# A nanobody against a PAAR domain-containing protein

The target is a PAAR domain-containing protein, or possibly one domain of it: MPAPIRLGDPTTGGGRVISARLGNFATIDGKPVVVRGDRANCQRHHGIFAFLEADDSSTFDDLGIVLQGHRLACGCHALSTLGASFDVTPTAPHAGGVAVAACGRPAV

The starting nanobody, numbered sequentially rather than by an antibody scheme, is: QVQLVESGGGLVQPGRSLRLSCAASGYDDDFILMAWYRQAPGKQRELVASILTSGRINYADSVKGRFTISRDNGKNTVYLQMNSLKPEDTAVYYCNVNAEGYWGQGTQVTVSS

This is the structural model for those sequences.
Amino acid sequence: MPAPIRLGDPTTGGGRVISARLGNFATIDGKPVVVRGDRANCQRHHGIFAFLEADDSSTFDDLGIVLQGHRLACGCHALSTLGASFDVTPTAPHAGGVAVAACGRPAV
Amino acid sequence: QVQLVESGGGLVQPGRSLRLSCAASGYDDDFILMAWYRQAPGKQRELVASILTSGRINYADSVKGRFTISRDNGKNTVYLQMNSLKPEDTAVYYCNVNAEGYWGQGTQVTVSS
């Protein structure tokens, strides 16, 4: 499974992810995950664009989690700071920023 | 661009109540997450309460049982009912949507005898 995108992750367009609609209800290593409709700025395309793609098999409140390779409306995508070695398998939503076993090693 | 307007702060005696409001506007996005933060002098900004459109709610331990977050999804407005106010609650209160980096001017809450 590709690594999840988190708030603040860089994009291929020279920008960063600037929203996380789930906030601290869904986090990995203390940073919120990103869902369809969340936004990133893009220097290449001179604007703010929403993620149009997400993993519909990995949802929280029916919102698909954005993974590396999922595209913004401008055609760019975000680059996960978790790296390819993490294996994220969310099993339940949690309040208060409890991380789902994001890296295959329990951090909490 | 998003605009956040906080209101309802003031000077109150300990044990009293205040109700904060925040109107969010500026684009046609869904404000799925709405939250209140506060920042006291010399301290870092901290999360007070958050609420999703789904109705999930989270509170900081220091305010549980005293504060109630609510929202009006039709008006993109979030509220914070603050009961049993303590001097430790003195801070500038900010609202936030979707964990974005946009902040308003905030509203000052001062609890002092």

Every structure and every effect on binding described here is computed, not measured.

## CDR2 beside target F25 and D61

The first mutant carries R56N in CDR2. Binder R56 lies against target F25, F60 and D61 and forms a salt bridge with D61. The mutant comes out far behind the starting design in the prediction, and the model finds no reliable way to place it on the target. Asparagine is short and neutral, so it probably can neither pair with the carboxylate as arginine does nor stretch along the aromatic rings.

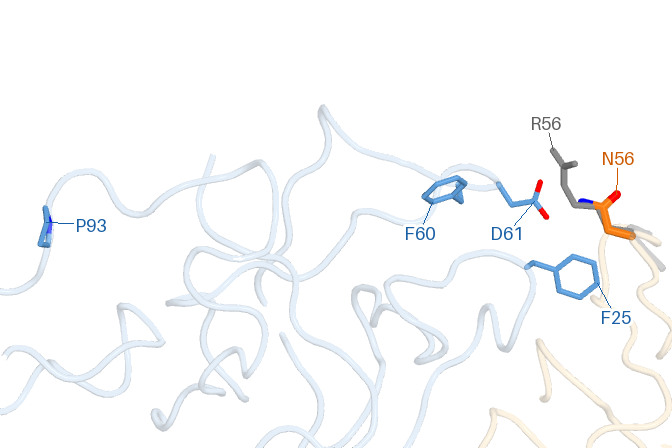
R56N near target F25, F60 and D61, with the old side chain in gray, the new one in orange and target residues in blue. These views use one predicted model apiece and draw its polar contacts as dashes; the discussion ignores those that don't recur across predictions.

I57W alters the next binder residue, an isoleucine that only grazes target F25. This mutant underperforms the starting design in silico. The tryptophan reaches target P106, while binder D29 loses its salt bridge with target R39. Accommodating the ring may shift the nanobody enough to cost more than the new contact returns.

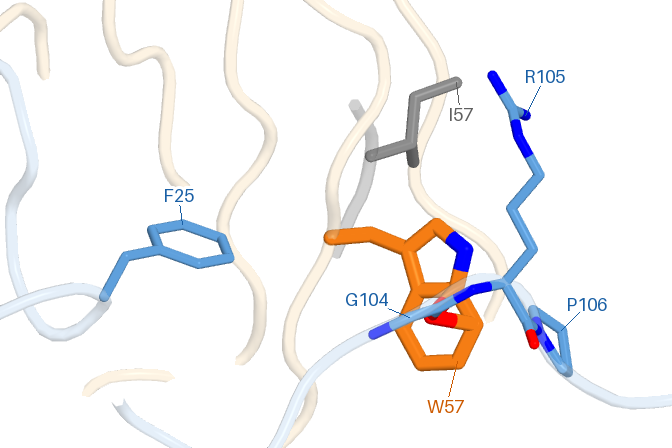
I57W with target F25, G104, R105 and P106.

## CDR1 and CDR3 around target R21

In CDR1, L33G removes a side chain that rests on target R21 and F25. By the model, the mutant is far less likely to bind than the starting design. No dependable arrangement of the complex emerges. Glycine presumably leaves a gap where leucine supplies nonpolar surface, and it may also loosen the loop.

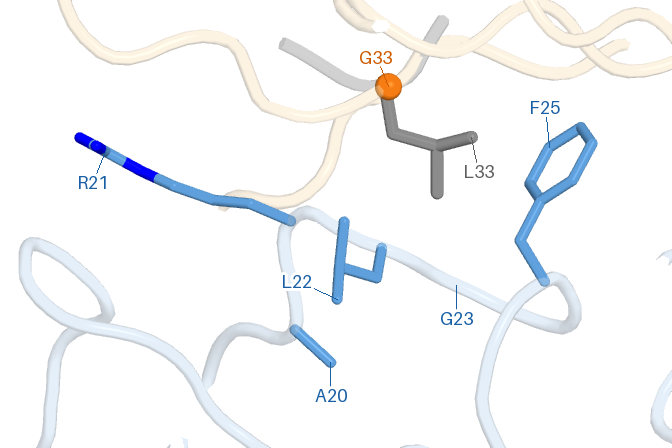
L33G laid onto the earlier design's pose, with target A20 to G23 and F25.

E100S shortens a CDR3 glutamate that sits against target S19. The mutation is expected to reduce affinity, and the starting design stays. Serine makes only glancing contact with target I18, and binder L33 comes away from target R21. The longer side chain may help to seat this edge of the interface.

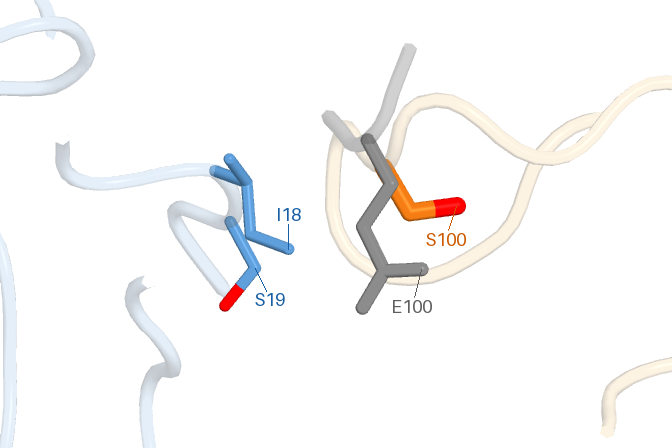
E100S beside target I18 and S19.

Back in CDR1, D29H replaces an aspartate that forms salt bridges with target R21 and R39. The mutant comes out ahead in the prediction and becomes the best design so far. Histidine hydrogen-bonds to R39, while the neighboring binder D30 now lies against R21 and forms a salt bridge with it. The likely gain is a better division of labor, in which each arginine has a partner of its own.

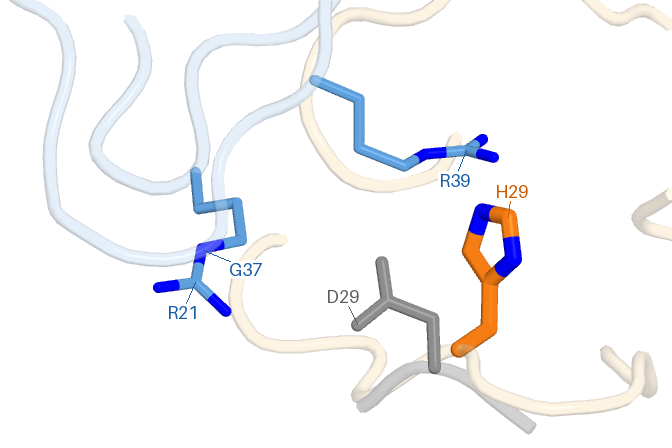
D29H with target R21, G37 and R39.

## Along the target loop from A20 to F25

L33Y puts an aromatic ring in place of the binder leucine that touches target R21 and F25. It outperforms the best design so far in silico and is carried forward with D29H. Tyrosine lies along target R21, L22, G23, N24 and F25 and hydrogen-bonds to N24. Binder L47 now meets N24 too, and binder S50 hydrogen-bonds to N24 and touches F25. In exchange, binder H29 loses its hydrogen bond to target R39, and binder D30 fits less closely against target R21, though their salt bridge remains. A broad ring with a polar tip seems to suit a loop that offers both nonpolar surface and an amide.

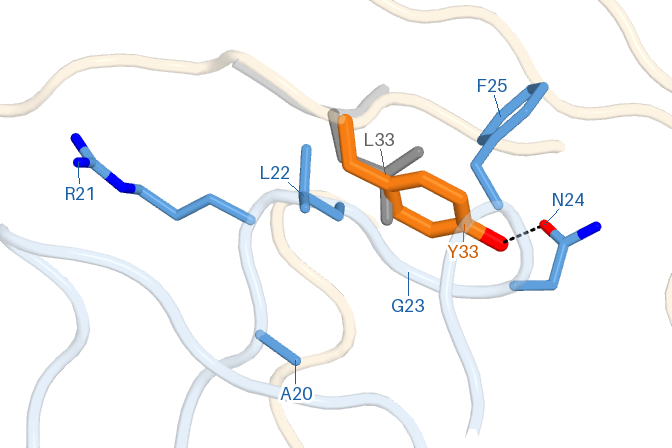
L33Y with the target stretch from A20 to F25.

S50N enlarges the CDR2 serine that now bonds to target N24 and touches F25. The mutation is predicted to be very harmful, and the mutant cannot be placed on the target with any certainty. Asparagine can also form hydrogen bonds, so the trouble is plausibly one of fit: its amide needs more room and presents its polar atoms differently.

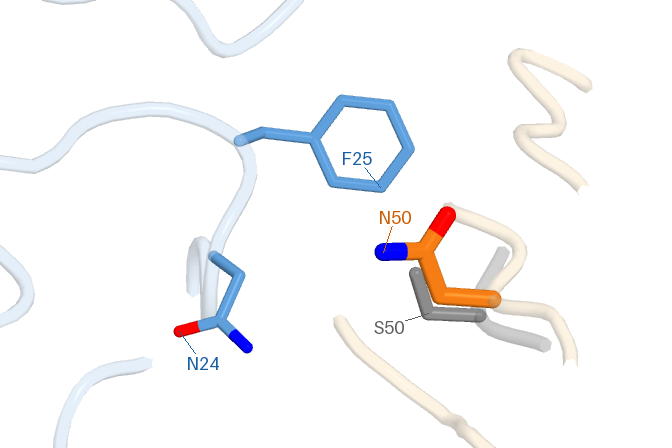
S50N next to target N24 and F25.

I32L exchanges a CDR1 isoleucine, which leans on target R21, for its isomer. In the prediction, the mutant comes out behind the best design so far. Leucine still leans on R21, so the contacts do not explain the loss. Moving the branch point of the side chain may alter the loop's preferred shape.

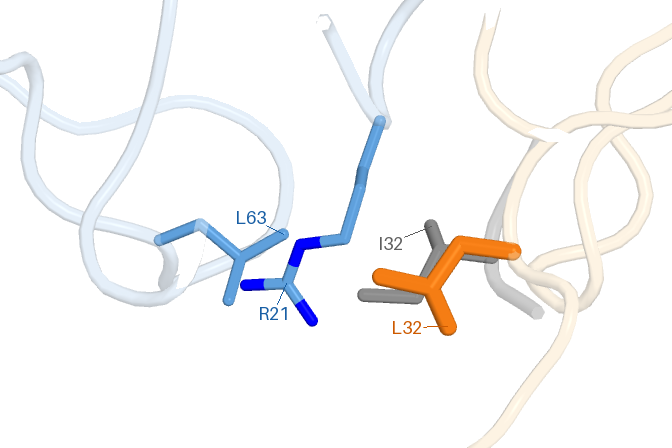
I32L with target R21 and L63.

In CDR3, N98Q lengthens by one methylene a residue that touches target R21 and makes a backbone-to-backbone hydrogen bond with target A20. This mutant underperforms by a wide margin in silico. Glutamine holds no steady contact with the target. Binder Y33 also parts from target R21 and L22, and binder L47 from target N24. Although the lost hydrogen bond belongs to the main chain, the side chain probably determines whether the backbones can approach closely enough to form it.

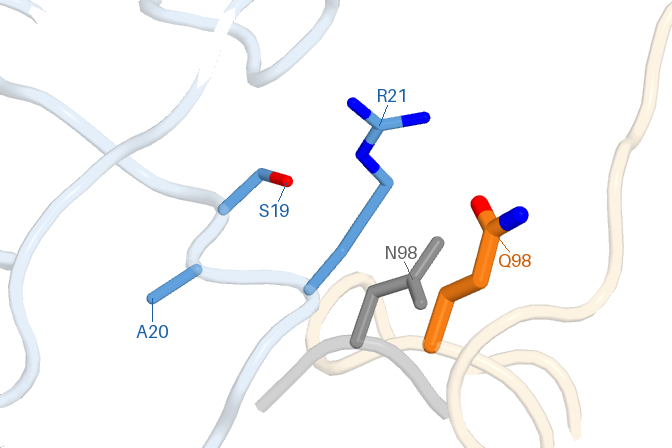
N98Q alongside target S19, A20 and R21.

## CDR2 beside target N24 and F25

N58K changes a binder asparagine that rests against target F25. The mutation is expected to enhance affinity, and it joins D29H/L33Y in the best design so far. Lysine keeps the contact with F25 and adds a hydrogen bond to the backbone of target N24. Its length is the likely advantage, since the methylene chain can lie beside the ring while the amino group reaches a main-chain carbonyl.

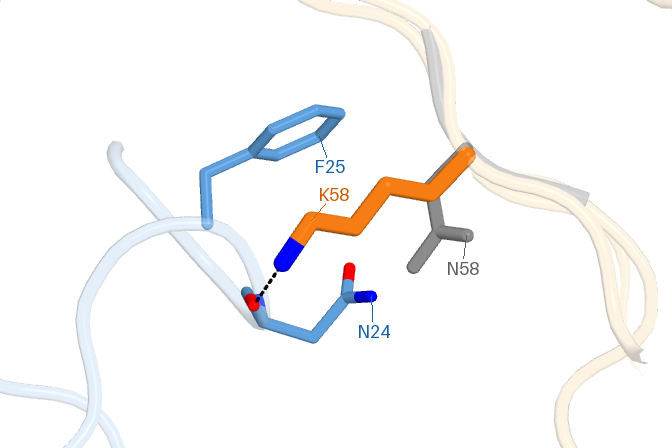
N58K with target N24 and F25.

Next door, I57F replaces the binder isoleucine that just brushes target F25. The model makes this mutant much less likely to bind. Phenylalanine brushes F25 just as lightly, leaving no explanation in the contacts. Taken with I57W, the result suggests that aromatic rings fit poorly here, perhaps through an effect on the shape of CDR2.

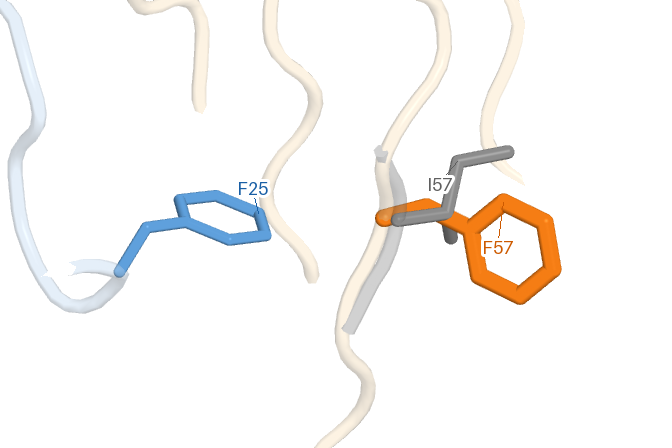
I57F near target F25.

## CDR3 beside target I18 to A20

G101E adds an acidic side chain to a binder glycine that is only marginally in contact with target I18. The mutation is predicted to be harmless but of no benefit, and it is not kept. Glutamate is equally marginal to I18, so it probably points mostly into solvent, where its charge matters little.

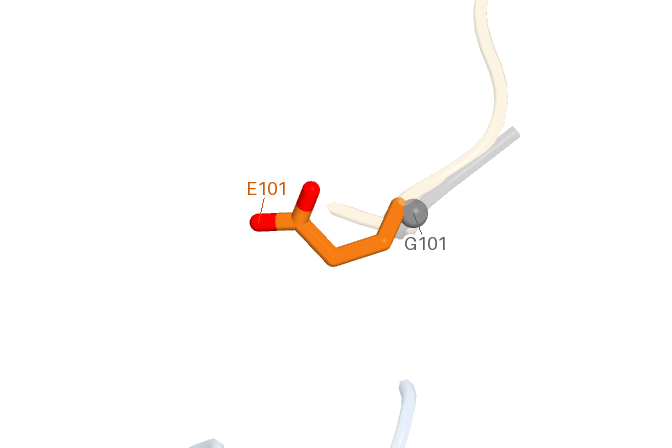
G101E, with no target residue close enough to be drawn.

N98W places an indole at the binder position that bonds to the backbone of target A20 and touches R21. The mutant falls far behind in the prediction. Tryptophan settles against target S19 and R39 instead, and binder A99 leaves A20. Binder E100 moves to target L7, giving up S19 and the salt bridge that it makes with R39 in the best design so far. As with glutamine, a side chain larger than asparagine appears to push CDR3 out of register.

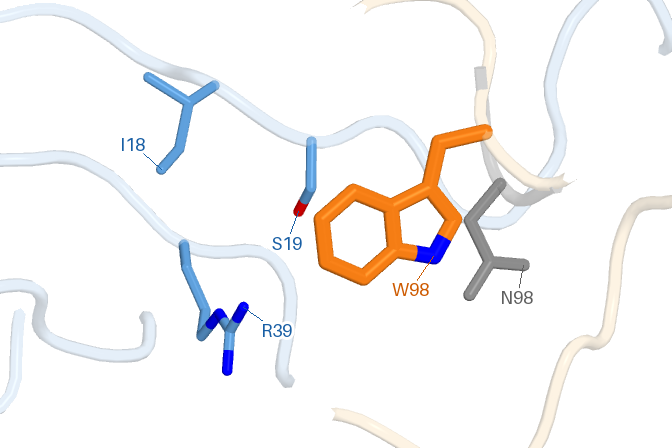
N98W with target I18, S19 and R39, the old binder laid onto the new pose.

## The side chains around target F25 and R21

S50V substitutes a branched, nonpolar residue for the binder serine that hydrogen-bonds to target N24 and touches F25. A large reduction in affinity is expected. Valine still meets F25 but has no hydroxyl to offer N24. Binder Y33 also loses its own bond to N24 and its contacts with target L22 and F25. Since asparagine fares poorly too, the position seems to need both small size and a hydroxyl, possibly so that Y33 can settle properly.

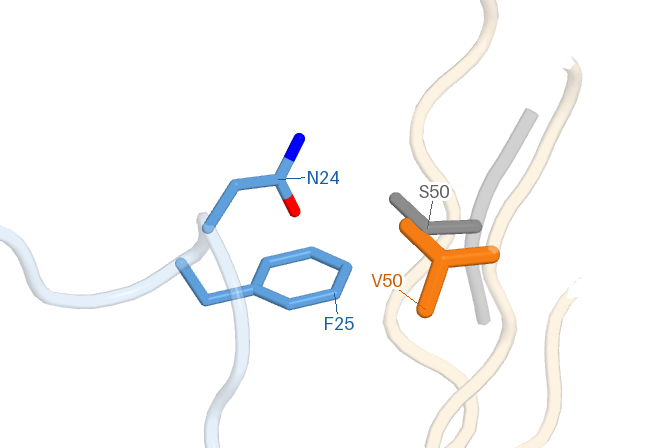
S50V beside target N24 and F25.

I57V trims a carbon from the binder isoleucine at the fringe of target F25. In silico, the mutant comes out about level with the best design so far, which keeps its isoleucine. Valine makes the same faint contact with F25. Unlike tryptophan and phenylalanine, it retains a compact, beta-branched shape, which may matter more here than contact with the target.

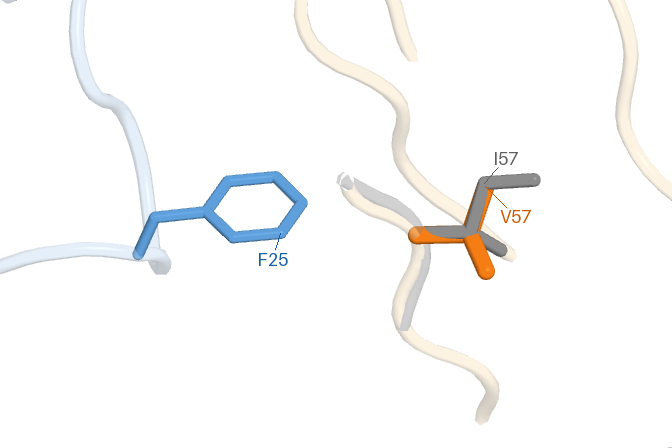
I57V with target F25.

In CDR1, D30S takes away the carboxylate that forms a salt bridge with target R21. The mutation is predicted to be strongly harmful, and the model gives no trustworthy picture of the complex. Serine cannot supply the negative charge. With binder position 29 now a histidine, D30 has probably become the main counter-charge for R21.

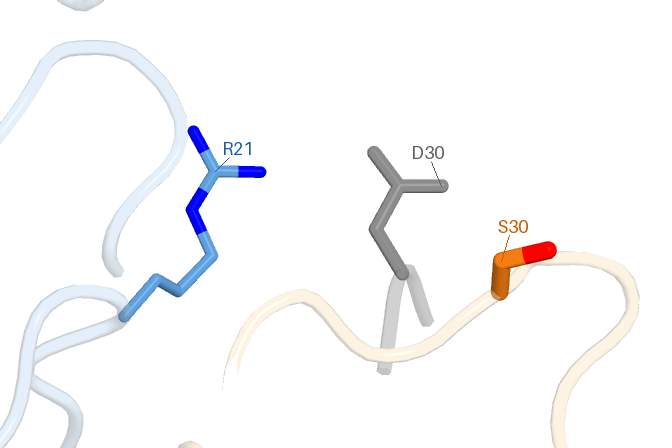
D30S laid onto the earlier design's pose, with target R21.

R56S shortens the CDR2 arginine that spans target F25, F60 and D61 and pairs with the charge of D61. This mutant greatly underperforms in silico. Serine retains only the contact with F25, and across the interface binder A99 loses touch with target A20. The result agrees with R56N: a short, neutral residue apparently cannot replace the combined reach and charge of arginine, although neither mutant separates these properties.

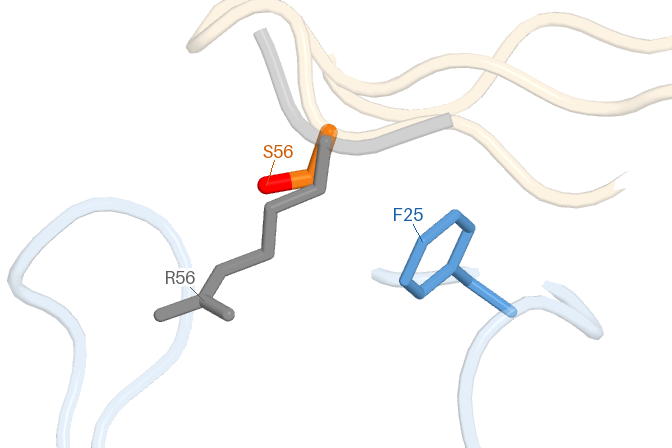
R56S with target F25, the old binder laid onto the new pose.

L52V shrinks a CDR2 leucine that nestles against target L22 and F25. By the model, binding becomes much less likely. Valine reaches F25 but not L22, and binder R56 no longer lies snugly against target D61. Hydrophobicity alone seems insufficient here, because the side chain also needs the length to cover the nonpolar patch.

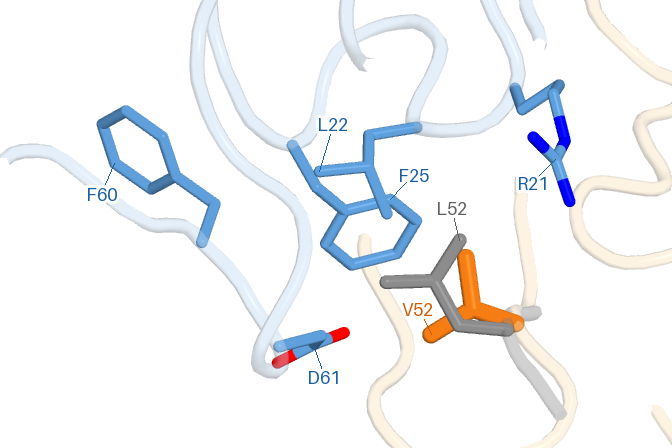
L52V with target R21, L22, F25, F60 and D61.

## The interface as a whole

The best design overall is D29H/L33Y/N58K, which comes out far ahead of the starting nanobody in the prediction. Its interface is modelled with confidence, and the hydrogen bond from binder H29 to target R39 is present again.

Its sequence is: QVQLVESGGGLVQPGRSLRLSCAASGYDHDFIYMAWYRQAPGKQRELVASILTSGRIKYADSVKGRFTISRDNGKNTVYLQMNSLKPEDTAVYYCNVNAEGYWGQGTQVTVSS

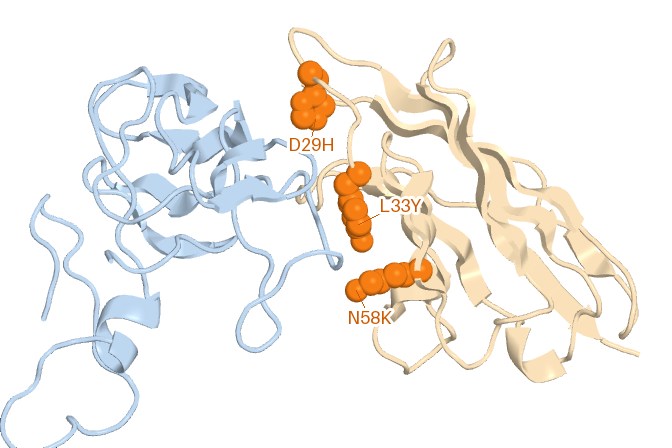
The whole final complex, with the target in pale blue, the binder in pale orange and the side chains of D29H/L33Y/N58K as orange spheres.

The predictions favor a binder that follows the target loop from S19 to F25 closely and surrounds F25 with side chains of suitable length. On the binder, this means tyrosine at 33 to cover the loop and bond to target N24, a small hydroxyl-bearing serine at 50, leucine at 52 to reach target L22 as well as F25, and lysine at 58 to reach the N24 backbone. In CDR3, they favor asparagine at 98, which preserves the main-chain bond to target A20, and glutamate at 100, beside target S19 and R39.

The charged residues of the site call for well-placed partners: binder R56 for target D61, and binder D30, with I32 alongside, for target R21. More opposite charge is not always better, since histidine is preferred to aspartate at binder position 29.

The model disfavors shortening binder residues 33, 52, 56 or 100, removing the charge at 30, enlarging 50 or 98, moving the branch at 32, and placing an aromatic ring at 57. At the margins, it tolerates valine at 57 and glutamate at 101, but neither is expected to enhance affinity.